# Side-chain edits to an antibody Fv against a creatinase N-terminal domain protein

The target is a creatinase N-terminal domain-containing protein from a Dehalococcoidia bacterium, possibly represented by just one domain. Its site spans helices, a strand and adjoining loops, mixing charged and nonpolar residues.

Target sequence: MANRLERLRSQLAQSGLDAILISQGENRRYLSGFTGSAGFLLISHDRAILATDFRYVEQARAEAPDFEIVRMQGAPSEWFPTLVSDLDVQKLGFEG

Starting Fv: VH: EVKLHQSGAELVNPGASVKISCKAPGYRKSYIPIEWVKQRPGHGLEWIGEINAYFGVTNYNEKFKDKATFTADTSSNTAYMQLSSLTSDDSAVYYCAKDGLFYWGQGTTVTVSS VL: DIELTQSPSSMYASLGERVTITCKASQDIDGFLNWFQQKPGKSPKTLIYHTSRLKDGVPSRFSGSGSGQDYSLIISSLEFEDMGIYYCLQGYELPVTFGGGTKLELK

The predicted pose of the binder on its target:
């Protein structure tokens, strides 16, 4: 049985992308199981990250056990570049 | 179960500083901040603030902005809180916690002598 | 800051009794209300998060309900091990704030 992440990672490879950013709520829920109203997924060939705000950490851990939970804190400029660098992302894709 | 281990009880003089440690397994690789809470004897709780060592970001409750300073040593999975200019109002049990106050350390009792 | 008012501040109850503890927020907190228990000399233990979600390993006799500003913790049948102090907290906006606590003692 193919999982949703494996299918997405095959598409990344075919497109020459290192990772994809998933910000739409329906896509976030489909790929991760997370039902909260805030956050995004950052998915690379070997990493699966769910970033959300302080309200949702407990729920994210319970609903999305296969994802690494990142707590967004402060402005995106304070944490997003570090996260992207940690994943060694050079070519980033977006939904749709 | 996630276990947070804090440094031992402190008896300190007024006007001094104290530094409390919180060792959290896996903190070096965690994108989740360590949070700090004050509990005065027979009294309620107050959120002091949080530190995310991975991103180097701190967030303080305004009430504690001039009292508490957070640091971390990611190589040792340890977060620190320093309390400065101690008074009797600072006598309390201090907790570290993580994941939205879901997991708590055992607490560190600070007693400021008179 | 969001204020949380717990009621009652203390109570006595018998084994097997249904216990209800309430927490009222000063504004709508959209269900971001947690409950935890603290026994004497021990650190807090989370029971319920986001109004009604039971933490794994917490007995099913604990439940939570509410919406908007009004929330409740319910113990369906009190057991000896349930003695201690119960607190609500809100995780809707920073700073995190706490209720004043409810001390639960056996009759």
């Amino acid at each position: 049985m193919a999982n949703r992440l494996e299918r997405l990672r095959s598409q990344l490879a075919q497109s020459g992308l290192d990772a994809i950013l998933i910000s739409q709520g329906e896509n976030r829920r489909y790929l991760s199981g997370f039902t909260g109203s805030a956050g995004f997924l950052l998915i690379s060939h070997d990493r699966a990250i769910l970033a959300t705000d302080f309200r949702y950490v407990e729920q994210a851990r319970a609903e999305a056990p296969d994802f690494e939970i990142v707590r967004m804190q402060g402005a995106p400029s304070e944490w997003f570049p570090t996260l992207v660098s940690d994943l060694d992302v050079q070519k980033l894709g977006f939904e749709g | 179960e996630v276990k947070l281990h804090q440094s031992g009880a402190e008896l300190v003089n007024p006007g001094a500083s104290v530094k409390i440690s919180c060792k959290a397994p896996g903190y070096r690789k965690s994108y989740i901040p360590i949070e700090w809470v004050k509990q005065r004897p027979g009294h309620g709780l107050e959120w002091i603030g949080e530190i995310n060592a991975y991103f180097g970001v701190t967030n303080y409750n305004e009430k504690f902005k001039d009292k508490a300073t957070f640091t971390a040593d990611t190589s040792s999975n340890t977060a620190y809180m320093q309390l400065s200019s101690l008074t009797s109002d600072d006598s309390a049990v201090y907790y570290c916690a993580k994941d939205g106050l879901f997991y708590w350390g055992q607490g560190t009792t600070v007693t400021v002598s008179s | 800051d969001i204020e949380l008012t717990q009621s009652p501040s203390s109570m006595y109850a018998s084994l097997g009794e249904r216990v209800t503890i309430t927490c009222k927020a000063s504004q709508d907190i959209d269900g971001f209300l947690n409950w935890f228990q603290q026994k004497p000399g021990k650190s807090p233990k989370t029971l319920i998060y986001h109004t009604s979600r039971l933490k794994d390993g917490v007995p099913s006799r604990f439940s939570g309900s509410g919406s908007g500003q009004d929330y409740s913790l319910i113990i369906s049948s009190l057991e000896f091990e349930d003695m201690g102090i119960y607190y609500c907290l809100q995780g809707y906006e920073l700073p995190v704030t706490f209720g004043g606590g409810t001390k639960l003692e056996l009759k």

Numbering is sequential along each chain. All structures and binding outcomes are predictions, with no experimental affinity data behind them.

## Step 1: heavy-chain F55Y + V57L

In CDR-H2, F55 rests against target V70, W79 and T82, while V57 meets target Q73. With these edits, predicted affinity rises, and both enter the working design. Y55 keeps the same partners and L57 also reaches target E78, which may help, though neither edit is tested alone.

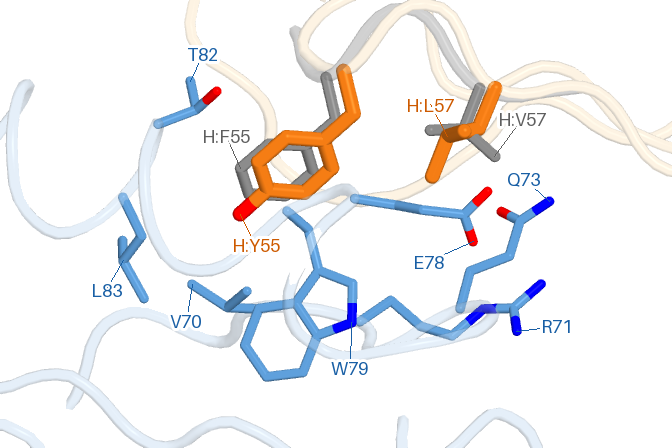
Heavy-chain F55Y + V57L near target Q73 and W79, with old side chains gray, new ones orange and target residues blue. Here and below, any dashes link polar atoms that lie close in one sampled model; the text counts only contacts that most of the models share.

## Step 2: heavy-chain Y31W + D99G

Y31 in CDR-H1 touches target V70 and L83 and hydrogen-bonds to target D86 and, backbone to backbone, R71. D99 in CDR-H3 contacts target V57 and salt-bridges target R61. Predicted affinity is greatly diminished, and the pair is dropped. The complex cannot be placed reliably, so crowding by tryptophan and a missing salt bridge are only conjectures.

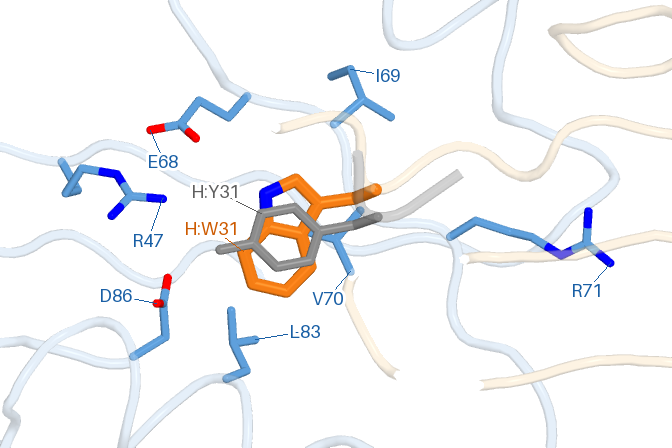
Heavy-chain Y31W near target V70, L83 and D86.

## Step 3: light-chain F32Q + H50R

F32 in CDR-L1 lies against target R55 and Y56. H50 in CDR-L2 touches target Y56 and hydrogen-bonds to target Q59 and the R55 backbone. If both are replaced, modelled binding goes down sharply, so neither edit stays. No dependable structure emerges to explain this.

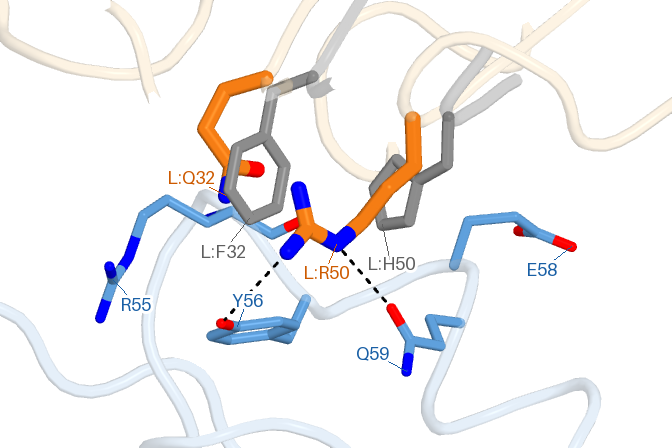
Light-chain F32Q + H50R near target R55, Y56 and Q59.

## Step 4: heavy-chain Y55F + light-chain Y92F

Heavy-chain Y55 covers target V70, W79 and T82, while Y92 in CDR-L3 grazes target F54 and R55. Introducing both phenylalanines greatly increases predicted affinity, and both are kept. Their partners are unchanged, and heavy-chain I32 loses touch with target V70 and R71. The contacts do not explain the gain from removing these hydroxyls.

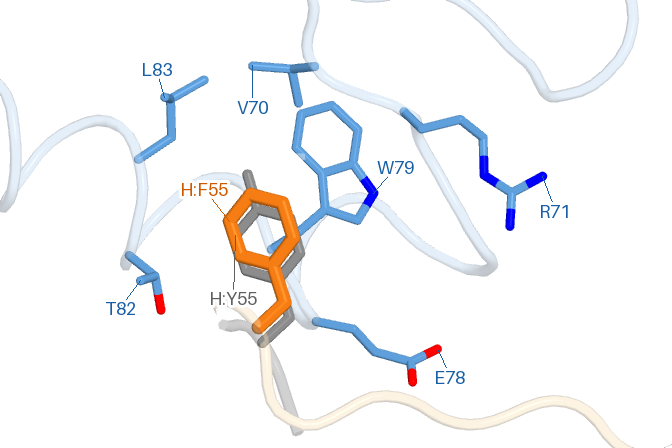
Heavy-chain Y55F near target V70, W79 and T82.

## Step 5: heavy-chain I32K + F102Y

I32 in CDR-H1 contacts target V57 and I69, and F102 in CDR-H3 meets target E58. With these edits, computed affinity falls, and they are discarded. K32 retains only target I69. Y102 hydrogen-bonds to target R61, which loses its salt bridge with heavy-chain D99, possibly a poor trade.

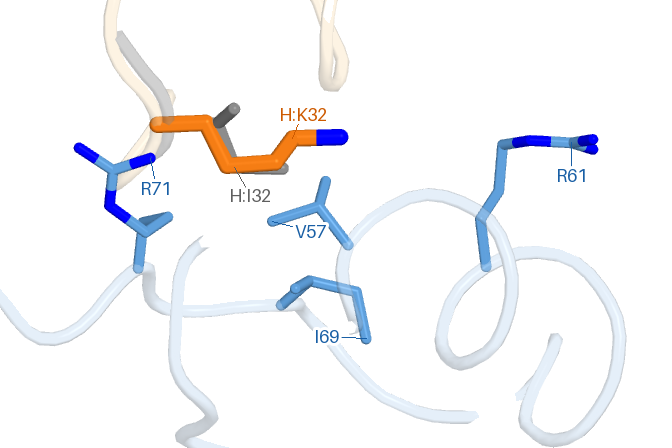
Heavy-chain I32K near target V57, R61 and I69.

## Step 6: heavy-chain I32V

This edit shortens the isoleucine touching target V57 and I69. Predicted affinity is roughly retained, and the working design keeps isoleucine. Valine reaches only target I69, and heavy-chain K98 now lies near the like-charged target R61. A smaller nonpolar residue appears tolerable here.

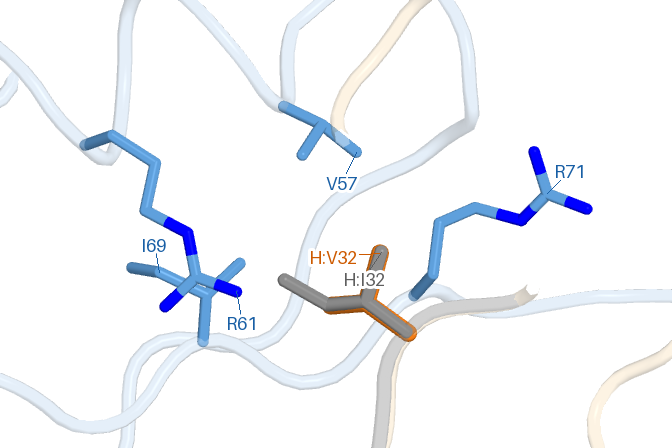
Heavy-chain I32V near target V57 and I69.

## Step 7: heavy-chain Y54H

Y54 in CDR-H2 leans on target T82 and D86, hydrogen-bonding to the latter. If it becomes histidine, predicted binding goes up, and the edit is carried forward. H54 keeps only the hydrogen bond, and heavy-chain Y31 loses one to target R47. A compact polar ring may better suit the acidic neighbour, although no new contact accounts for the gain.

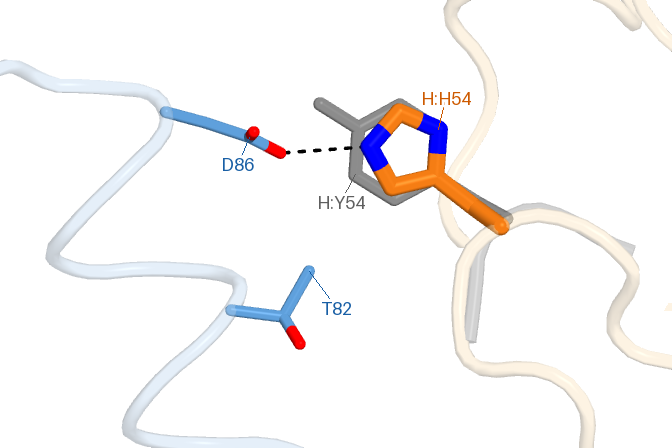
Heavy-chain Y54H near target T82 and D86.

## Step 8: heavy-chain Y31R + F55P

Y31 touches target V70 and L83 and bonds to target D86, while F55 covers target V70, W79 and T82. Introducing the pair decreases predicted affinity, so it is dropped. R31 bonds to target T82 instead, and P55 reaches only target W79. Heavy-chain H54, L57 and T58 also lose contacts, suggesting that proline disturbs CDR-H2.

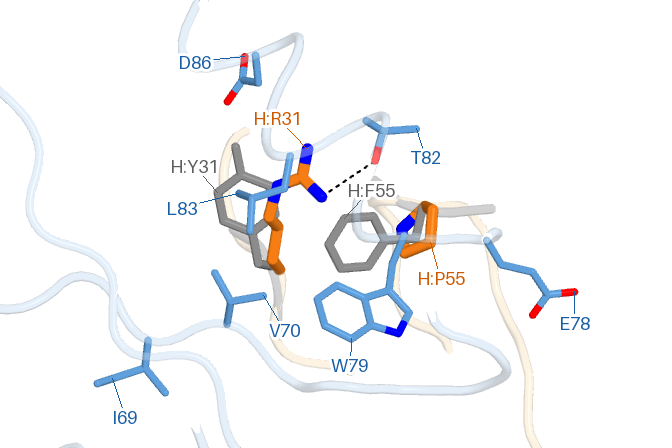
Heavy-chain Y31R + F55P near target V70, W79 and T82.

## Step 9: heavy-chain L57F + F102H

L57 contacts target Q73 and E78, and F102 contacts target E58. With these edits, modelled affinity falls steeply, and neither is kept. Both positions retain their partners, and H102 adds a hydrogen bond to target E58. Heavy-chain N52 and N59 gain hydrogen bonds, while heavy-chain T58 loses its backbone bond to target Q73. These exchanges do not readily explain so large a fall.

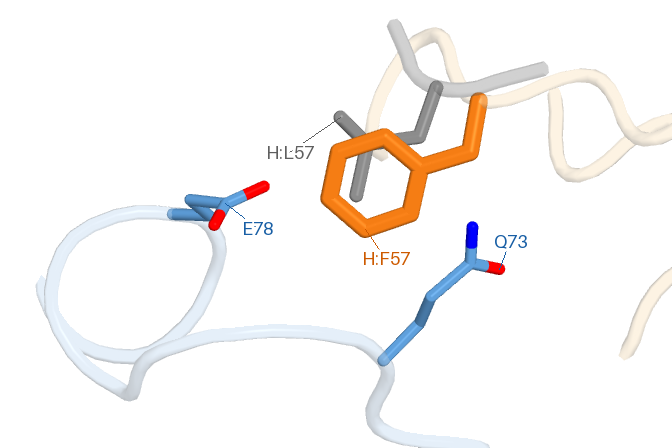
Heavy-chain L57F near target Q73 and E78.

## Step 10: heavy-chain E50D + light-chain G91Y

E50 in CDR-H2 salt-bridges target R71, and G91 in CDR-L3 scarcely reaches target F54 and R55. Predicted affinity is diminished, leaving the working design unchanged. D50 keeps the bridge and Y91 meets target F54, but light-chain H50 loses its hydrogen bonds and its contact with target Y56. The added ring may displace that histidine.

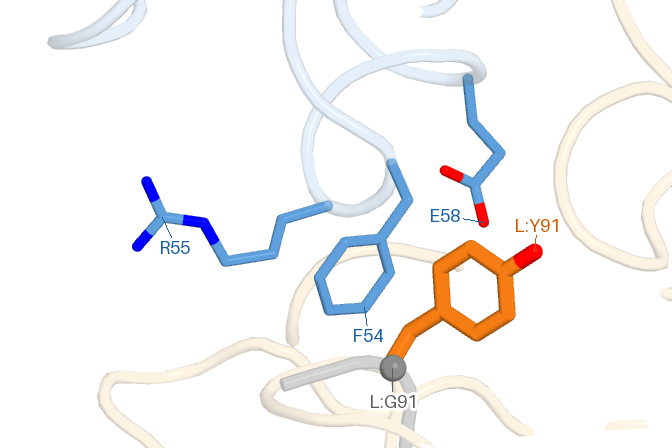
Light-chain G91Y near target F54, R55 and E58.

## Step 11: heavy-chain G100R + Y103F

In CDR-H3, G100 skims target V57 and E58, and Y103 has no consistent partner. If both are replaced, predicted binding stays about level, and neither edit is adopted. R100 touches target F54, bonds to the target R55 backbone and salt-bridges target E58, while F103 meets target R61. The cost of burying arginine may offset these additions.

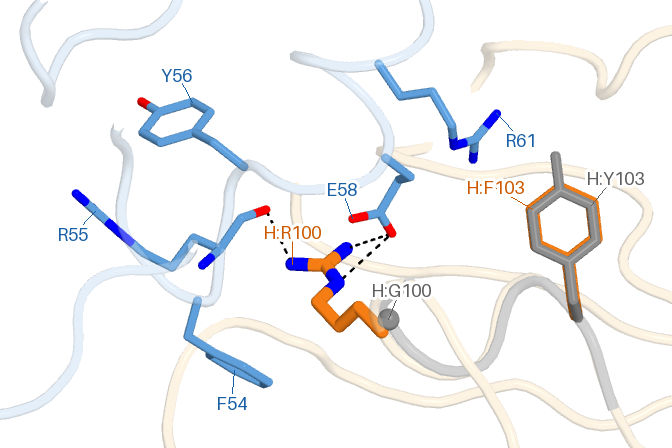
Heavy-chain G100R + Y103F near target R55, E58 and R61.

## Step 12: light-chain Y49R

Framework residue Y49 lies against target E58. Introducing arginine leaves computed affinity essentially unchanged, so tyrosine stays. R49 salt-bridges target E58, but light-chain N34 loses its bond to that glutamate, and light-chain H50 loses contacts with target R55 and Y56. Gains and losses plausibly cancel.

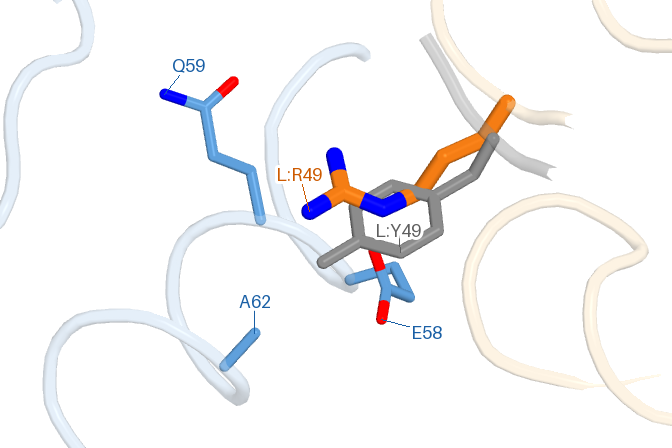
Light-chain Y49R near target E58, Q59 and A62.

## Step 13: heavy-chain F55I

F55 spans target V70, W79 and T82. With isoleucine there, predicted affinity falls sharply, and the edit is rejected. I55 misses target V70, and heavy-chain T58 loses its bond to target Q73, although heavy-chain I32 regains target R71. A branched side chain apparently cannot fill this patch as the flat ring does.

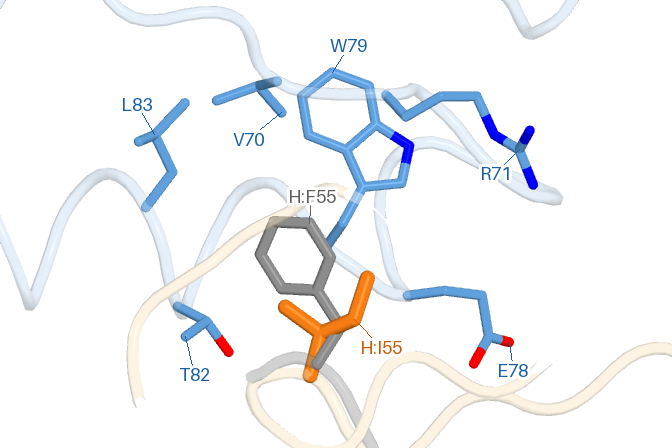
Heavy-chain F55I near target V70, W79 and T82.

## Step 14: light-chain E93V

E93 in CDR-L3 only brushes target F54. Predicted affinity is approximately retained, and the edit is not adopted. Valine makes equally marginal contact, suggesting that this side chain contributes little.

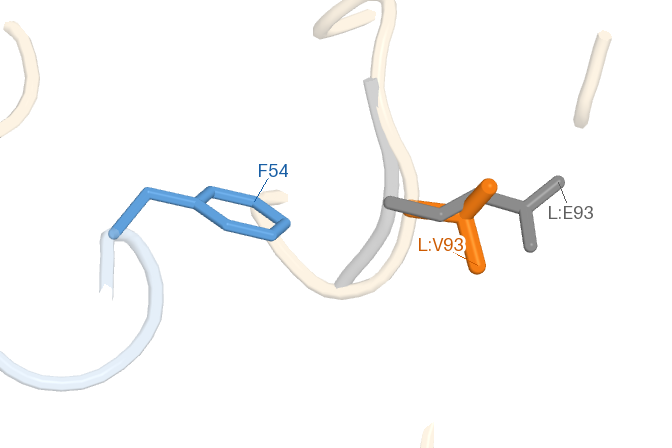
Light-chain E93V near target F54.

## Step 15: light-chain F32Y + H50Y

Both original residues contact target R55 and Y56, and H50 also bonds to target Q59. If both become tyrosine, modelled binding goes down greatly, and the pair is discarded. Y32 adds a hydrogen bond to target Y56, but Y50 has no lasting contact. Losing the histidine's interactions is a plausible cause, though it is not isolated.

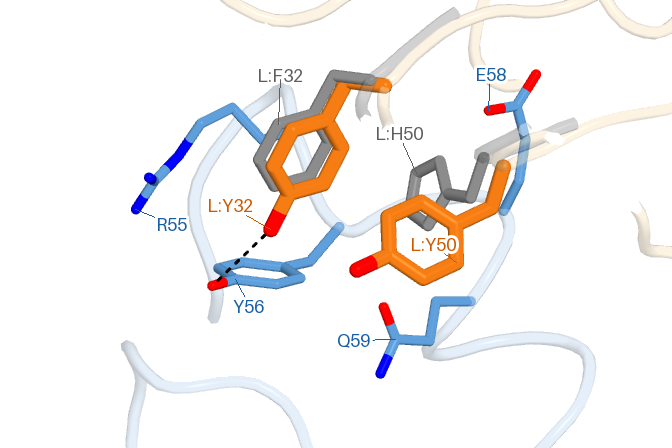
Light-chain F32Y + H50Y near target R55, Y56 and Q59.

## Step 16: heavy-chain Y31D + light-chain Y49N

Heavy-chain Y31 engages target V70, R71, L83 and D86, and light-chain Y49 meets target E58. Introducing the pair greatly decreases predicted affinity, so it is dropped. D31 loses target L83 and D86, perhaps through shorter reach and charge repulsion. Target E58 gains bonds with light-chain N49 and R53 but loses light-chain N34, so either edit could contribute.

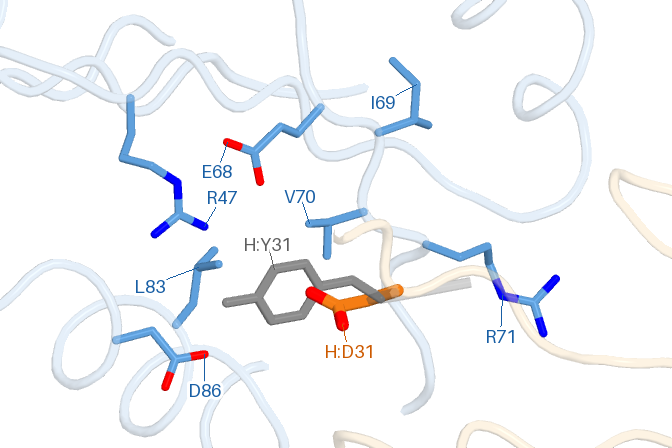
Heavy-chain Y31D near target V70, L83 and D86.

## Step 17: heavy-chain I32S + F55I

I32 touches target V57 and I69, and F55 covers target V70, W79 and T82. With these edits, predicted affinity falls steeply, and neither is kept. S32 has no stable partner, I55 retains only target W79, and heavy-chain T58 loses its bond to target Q73. Reduced nonpolar contact is the likely reason.

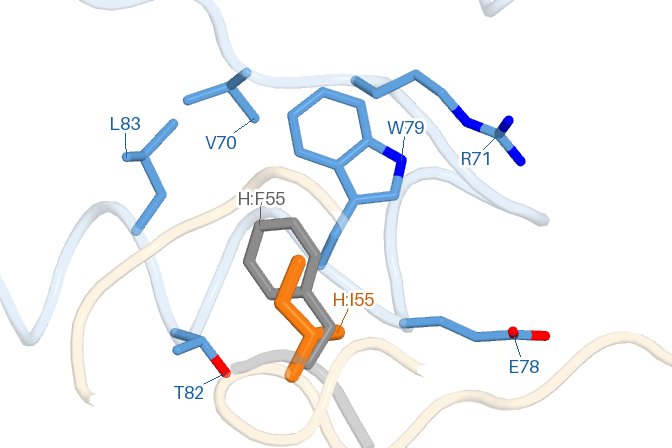
Heavy-chain F55I near target V70, W79 and T82.

## Final design: heavy-chain Y54H + V57L + light-chain Y92F

The best design is the one reached in step 7. It is predicted to bind far better than the starting Fv, with a confidently modelled interface.

Final Fv: VH: EVKLHQSGAELVNPGASVKISCKAPGYRKSYIPIEWVKQRPGHGLEWIGEINAHFGLTNYNEKFKDKATFTADTSSNTAYMQLSSLTSDDSAVYYCAKDGLFYWGQGTTVTVSS VL: DIELTQSPSSMYASLGERVTITCKASQDIDGFLNWFQQKPGKSPKTLIYHTSRLKDGVPSRFSGSGSGQDYSLIISSLEFEDMGIYYCLQGFELPVTFGGGTKLELK

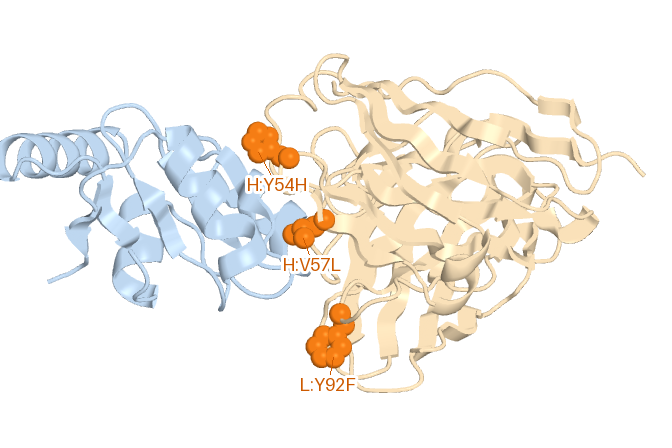
The whole final complex, with the target pale blue, the binder pale orange and side chains that differ from the start as orange spheres.

## What the predictions favor

On the heavy chain, the predictions favor phenylalanine at 55 over target V70, W79 and T82, and tyrosine at 31 reaching target L83 and D86. Histidine is preferred to tyrosine at 54, and isoleucine or valine suits 32. In the best model, heavy-chain L57 reaches target Q73 and E78, while acidic heavy-chain E50 and D99 pair with target R71 and R61.

On the light chain, they favor keeping aromatic F32 and hydrogen-bonding H50 against the target stretch from R55 to Q59. Light-chain F92 belongs to a favorable pair of edits. Like most preferences here, these rest on edits made together.

The predictions argue against removing the ring at heavy-chain 55 and, less certainly, against charge at heavy-chain 31 or bulk at light-chain 50 and 91. Extra salt bridges to target E58 bring no clear predicted gain.